# Mutational analysis of a nanobody designed against a PI3K-ABD domain

The target was the PI3K-ABD domain of phosphatidylinositol 3-kinase 1 from Dictyostelium discoideum.

Target sequence: IKTSFNILFLMPNQSKKILQVKGSDTIENLKERIISDYLFNNNSNNNNNNCKYGADSYLILDFNDNPMERSLVLNKSDYILDKRAQGLIPKLKVIEKS

Starting nanobody, numbered sequentially along the chain: EVQLVESGGRLVRTGGSLRLSCAASGSTISDLILGWFRQAPGKEREVVALILSGGSSPWHADFVKGRFTISRDNAKNTVYLQMNSLKPEDTAVYYCAAADLRYNRAYWGQGTQVTVSS

Co-folded model of the target and the binder:
């Protein structure tokens, strides 16, 4: 069943990116999409030497700063469902682990 | 280092079909996020479709949904883009791309030209 909606991501460089997603996507799916998008758009500057860590170096947080589990399906997330029920675009943060 | 080589781009008529191929070497594609991008003259490169690592979770941009299908063949280390119902707006250089999130690296092919005539 397709229930596409948008999520706004706040990236580590403070830029914002909107992705269209499905309720059946997992947080891991979103993480792969948003991090690969970051790499595809920023790697063109030959700055590969500045990236020391792999995908596990990033966390996805809700806007209450709670980590979101990798296996969590979006339409089973209370946070995502609550924002959508309010007619809001759900917002997530991508942060680098220290 | 991952190397990507596209093939299959050519001139086709509106409404036609075309399949693009991208052969990968230097890593198995099962470890990679794979995608197709396109760039028309005077426009920014845009994502067309992605296949995520570790799973078969293909994603397609809305402007190609229902017309294009990304797939992969792990045994041949190759990713495909099946393009149906082609429109003149689909005219662009199509690029195969890969992201290796283990090393925060992205790789690009050299591109293959697709031209759709009316």
């Amino acid at each position: 069943i397709k229930t596409s909606f948008n999520i706004l991501f706040l990236m580590p460089n403070q830029s914002k990116k909107i992705l269209q997603v499905k309720g059946s996507d997992t947080i891991e799916n979103l993480k792969e999409r948003i991090i690969s998008d970051y790499l595809f758009n920023n790697n063109s500057n030959n700055n590969n030497n500045n990236c020391k860590y792999g995908a596990d170096s990033y966390l996805i947080l809700d806007f209450n700063d709670n980590p979101m589990e990798r296996s969590l399906v979006l339409n089973k997330s209370d946070y995502i469902l609550d924002k959508r029920a309010q007619g809001l675009i759900p917002k997530l943060k991508v942060i680098e682990k220290s | 280092e991952v190397q990507l080589v596209e093939s299959g781009g050519r001139l086709v008529r509106t409404g036609g079909s075309l399949r693009l191929s991208c052969a990968a070497s230097g890593s198995t594609i099962s470890d990679l996020i794979l995608g197709w991008f396109r760039q028309a003259p005077g426009k920014e490169r845009e994502v067309v479709a992605l296949i995520l690592s570790g799973g078969s979770s293909p994603w397609h941009a809305d402007f190609v949904k229902g017309r294009f299908t990304i797939s992969r063949d792990n045994a041949k280390n190759t990713v495909y883009l099946q393009m149906n119902s082609l429109k003149p707006e689909d005219t662009a250089v199509y690029y195969c791309a890969a992201a290796d999130l283990r090393y925060n690296r992205a790789y690009w092919g050299q591109g293959t030209q697709v031209t759709v005539s009316s």

All structures and mutational effects described here were computed, and none was measured experimentally.

1. The first variant combined S53R in CDR2 with N104L in CDR3 and ranked far better than the starting design. R53 kept serine's backbone hydrogen bond to target E32 and replaced its side-chain hydrogen bond with packing and a salt bridge. Whereas N104 had rested against target Y53, leucine met target L39, C51, G54 and A55, a largely nonpolar patch suited to a hydrocarbon side chain. This variant became the parent sequence.

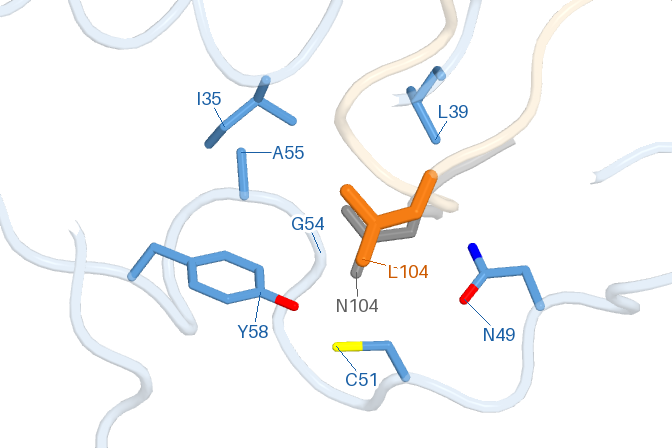
N104L, with the old side chain in gray, the new one in orange, and target residues including L39, C51, G54 and A55 in blue. Only one of the repeated predictions is pictured each time, with dashes for its possible hydrogen bonds; the text goes by what most predictions agree on, which may be fewer bonds.

2. Together, the CDR3 mutations A97Y and L104I were predicted to be very harmful. No reliable binding pose emerged. Tyrosine may have been too large for the space where alanine met target F40, or β-branched isoleucine may have fitted the leucine's patch poorly.

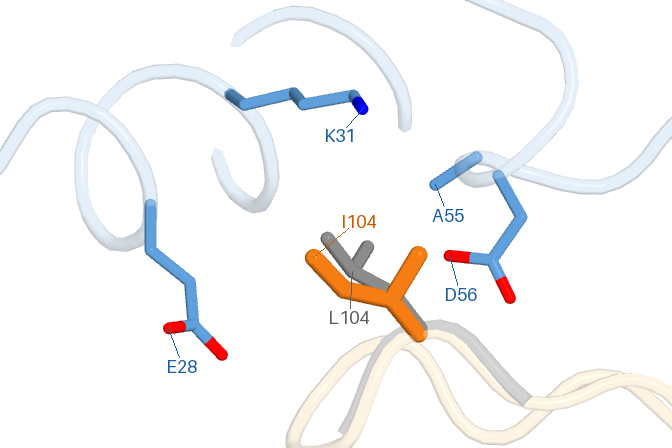
L104I, with the old binder superimposed on the new pose, near target E28, K31, A55 and D56.

3. I33S, in CDR1, ranked worse than the parent sequence. Isoleucine had packed against E32 and S36 on a target helix, which serine only grazed. New hydrogen bonds elsewhere did not compensate, suggesting that nonpolar bulk mattered here even beside polar target residues.

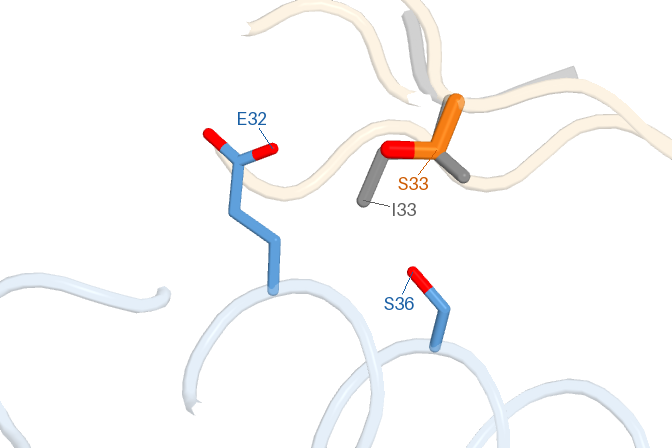
I33S beside target E32 and S36.

4. Pairing Y103T with L104R in CDR3 was predicted to be harmful. Residue 103 remained marginal to the interface. Arginine hydrogen-bonded to target S57 and the backbone of C51 and K52, but gave up leucine's contacts with L39 and A55. Binder L101 also lost its packing and backbone hydrogen bond with target A55, so the added polar contacts appeared to be a poor exchange.

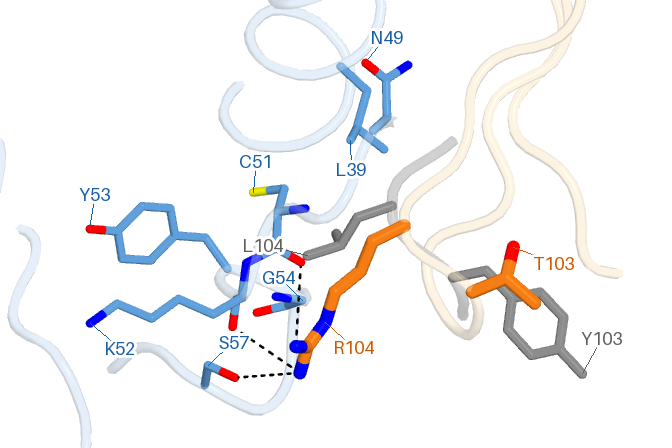
L104R and Y103T among target residues including N49, C51, K52 and S57.

5. A variant carrying R53N in CDR2 and R102T in CDR3 ranked worse. Asparagine retained the backbone hydrogen bond to target E32 but neither the packing nor the salt bridge, and binder L104 lost touch with target C51 and A55. Since residue 102 only skimmed the target in either form, the shorter side chain at 53 was the likelier cause.

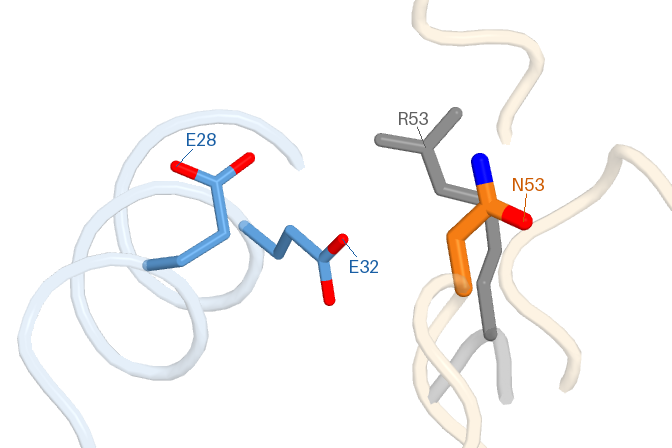
R53N beside target E28 and E32.

6. With T28K in CDR1 and L101S in CDR3, the nanobody ranked far worse and could not be placed with confidence. T28 had made no lasting contact, whereas L101 had lain against target E32, I35 and A55 and shared a main-chain hydrogen bond with A55. Removal of this hydrophobic anchor was the more plausible explanation.

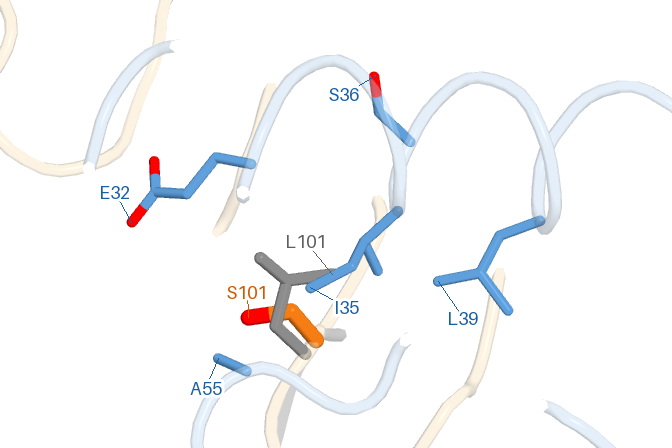
L101S with target E32, I35, S36, L39 and A55.

7. The adjacent CDR3 mutations A98L and A99T were predicted to do considerable harm. Residue 98 still scarcely reached target F40. Threonine kept alanine's packing on target S36 and F40, adding a hydrogen bond to S36 and contact with L39. However, binder I33 parted from target S36, and binder L104 from target A55. The extra bulk may have unsettled the neighboring loops.

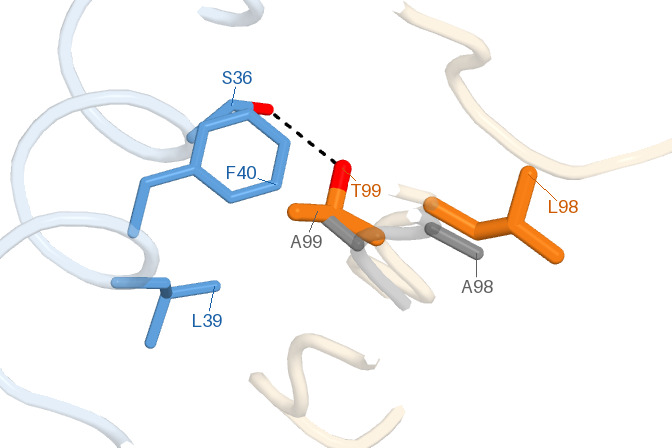
A99T and A98L near target S36, L39 and F40.

8. I33V combined with L104R ranked worse. Valine held contact with target S36 but not E32. Arginine hydrogen-bonded to the target backbone from C51 to Y53 and left L39 and A55, while binder L101 lost its hold on target A55. The resemblance to variant 4 pointed to arginine as the liability.

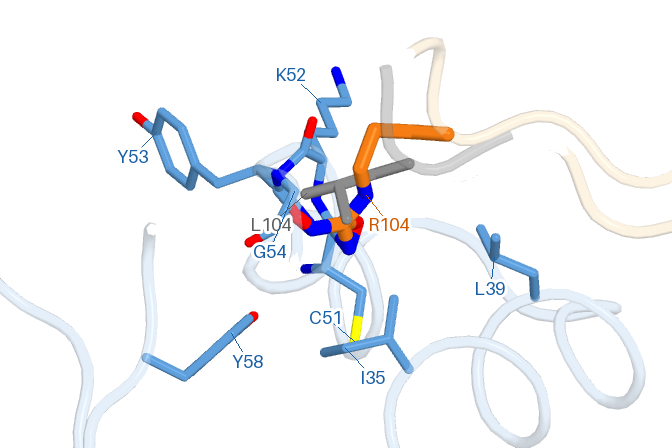
L104R among target residues including L39, C51, K52 and Y53.

9. In CDR2, L50Q together with R53H was predicted to be harmful. L50 had only brushed target F40, and glutamine gained a hydrogen bond to target S36. Histidine packed against and hydrogen-bonded to target E32, but lacked arginine's backbone hydrogen bond and salt bridge. Either mutation could have been responsible.

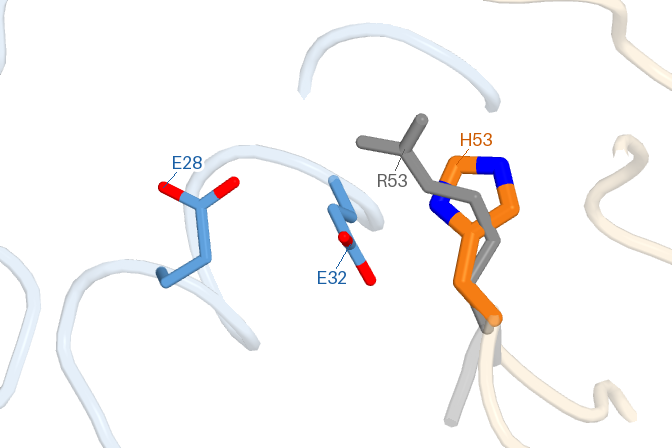
R53H beside target E28 and E32.

10. The single reversion L104N ranked worse than the parent sequence. Asparagine lay against target Y53 and G54 and hydrogen-bonded to the G54 backbone, leaving L39, C51 and A55. The main-chain bond between binder L101 and target A55 also disappeared. This comparison isolated a benefit of leucine, probably its coverage of the nonpolar patch.

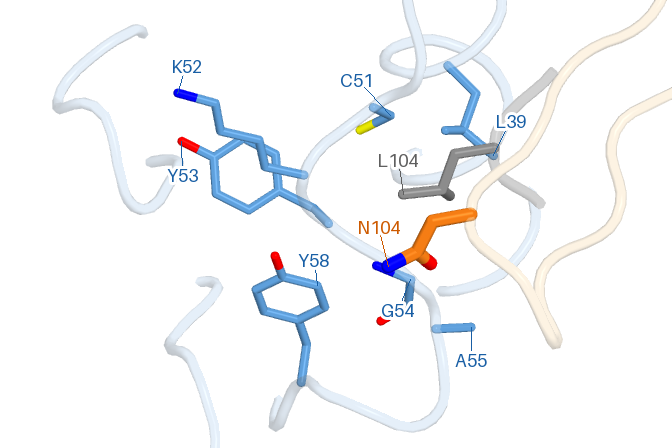
L104N among target residues including L39, Y53, G54 and A55.

11. R53M was predicted to be harmless, ranking about level with the parent sequence, which kept its arginine. Methionine preserved the packing and backbone hydrogen bond with target E32 without forming a salt bridge. A long, flexible side chain therefore seemed to matter more here than positive charge, although new hydrogen bonds elsewhere may have offset a loss.

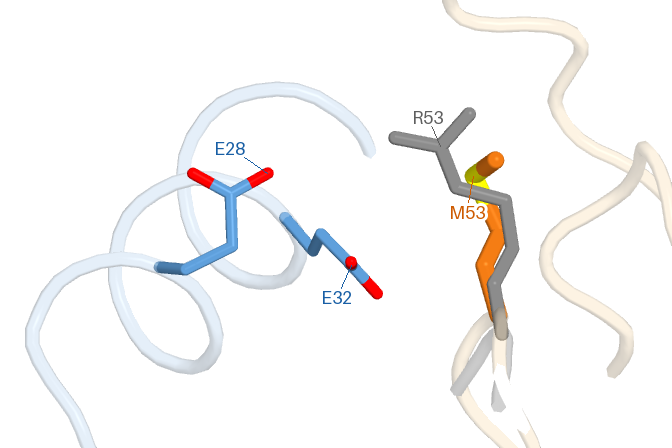
R53M beside target E28 and E32.

12. The CDR2 mutation P58T ranked slightly better. Proline had hardly touched target K22, whereas threonine engaged it through a backbone hydrogen bond, and framework residue D62 gained a hydrogen bond to target Q20. Release from the proline ring may have let the main chain settle against the target. T58 was carried into the parent sequence.

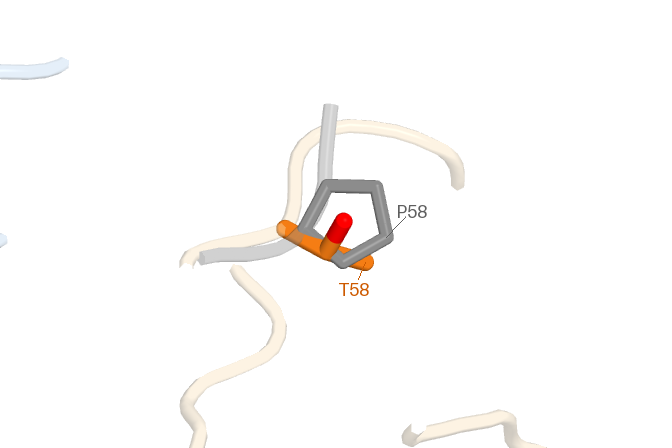
P58T, with no target residue close enough to be drawn.

13. Introducing T58E along with the CDR3 mutation A106I gave a far worse ranking, and no dependable pose. T58 had bonded to target K22 through its backbone, which glutamate could in principle also do. A106 had sat against target L39 and F40, where a branched side chain might not fit, but the two effects were not separated.

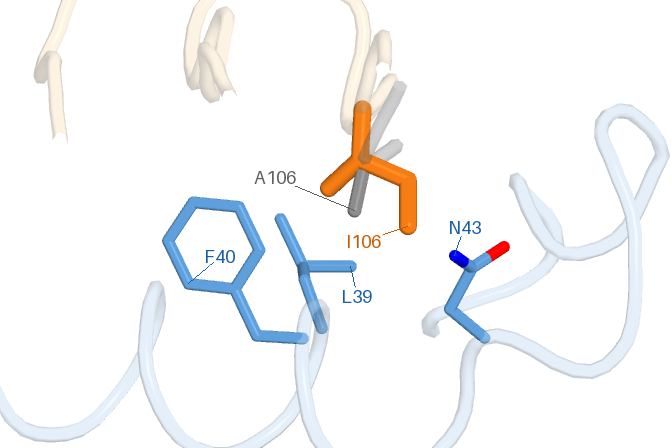
A106I near target L39, F40 and N43.

14. I33H with R102T was predicted to be strongly harmful. Histidine still packed against target E32 and S36, and residue 102 lost only glancing contacts. In CDR2, however, L52 separated from target N29 and R33, and R53 lost a salt bridge to target E28. The imidazole ring may have displaced that loop from the helix.

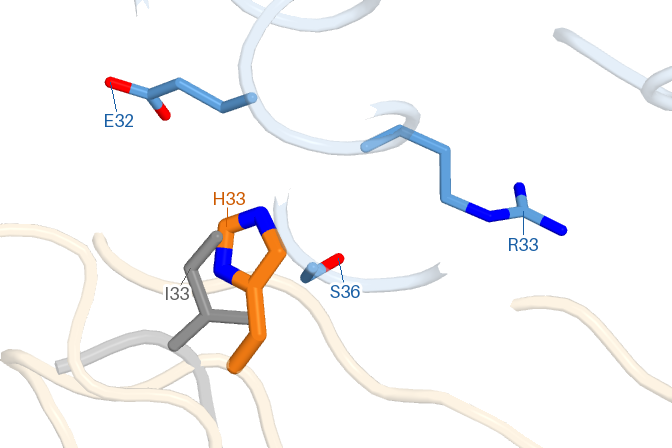
I33H beside target E32, R33 and S36.

15. The combination of I33V and Y103V was predicted to be helpful. V33 kept contact with target S36 and released E32, while residue 103 went from grazing target C51 to making no stable contact. Binder L50 gained packing on target R33, and binder L101 exchanged target I35 for S36. Smaller side chains may have allowed a closer fit, though neither mutation could be credited alone. Both entered the parent sequence.

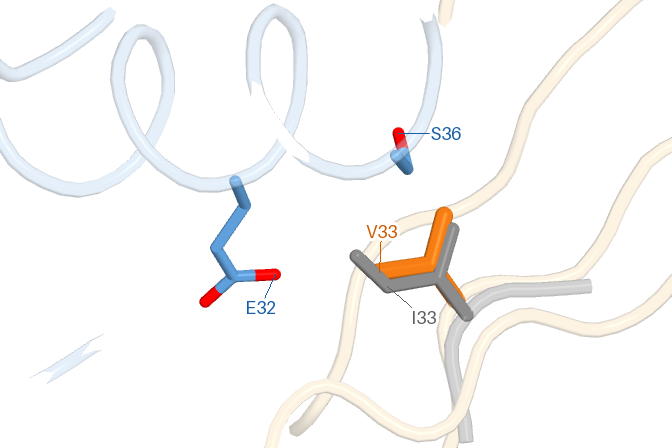
I33V beside target E32 and S36.

16. A106Y ranked far worse. Tyrosine retained alanine's contacts with target L39 and F40 and added hydrogen bonds involving S44 and N46. Elsewhere, binder V33, L50 and T58 lost their respective contacts with target S36, R33 and K22. The large ring apparently gained local interactions at the expense of the overall fit.

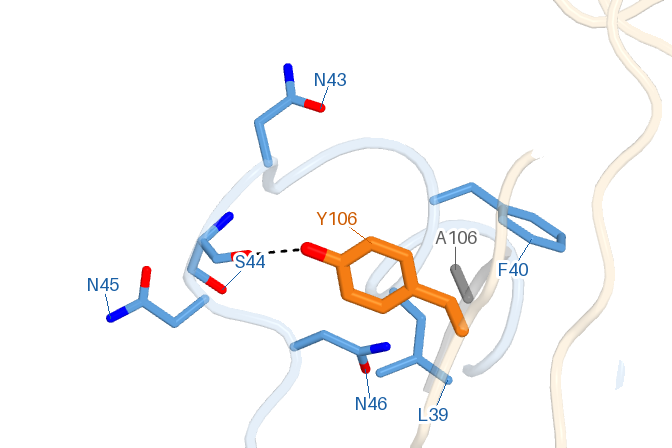
A106Y among target residues including L39, F40, S44 and N46.

The best design was variant 15, which carried I33V, S53R, P58T, Y103V and N104L. It ranked far better than the starting nanobody, and its interface was predicted with confidence.

Final sequence: EVQLVESGGRLVRTGGSLRLSCAASGSTISDLVLGWFRQAPGKEREVVALILRGGSSTWHADFVKGRFTISRDNAKNTVYLQMNSLKPEDTAVYYCAAADLRVLRAYWGQGTQVTVSS

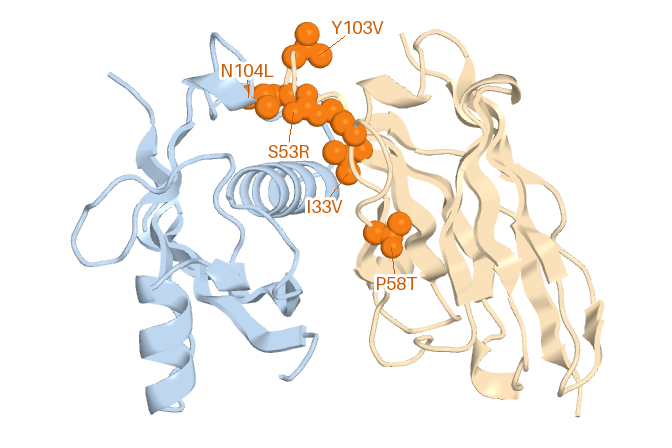
The final complex, with the target in pale blue, the binder in pale orange, and side chains that differ from the start as orange spheres.

The predictions favored a binder that packed closely along the target's helical face from E28 to F40. Binder F37, A97, A99, A106 and W108 surrounded target F40, while leucines at 101 and 104 bridged the helix and the region around target A55. Binder position 33 was best served by an aliphatic residue, valine or isoleucine, and position 53 by a long side chain, arginine or methionine, lying against target E32. Binder L50, L52 and W59 covered target R33, and binder T58, W59 and D62 supplied hydrogen bonds to the target strand bearing Q20 and K22.

The predictions disfavored variants with polar residues at binder positions 33, 101 or 104, and those with larger residues in place of the alanines at 97 to 99 or 106, although several of these mutations were examined only in pairs. Additional hydrogen bonds generally did not repay the loss of close nonpolar packing.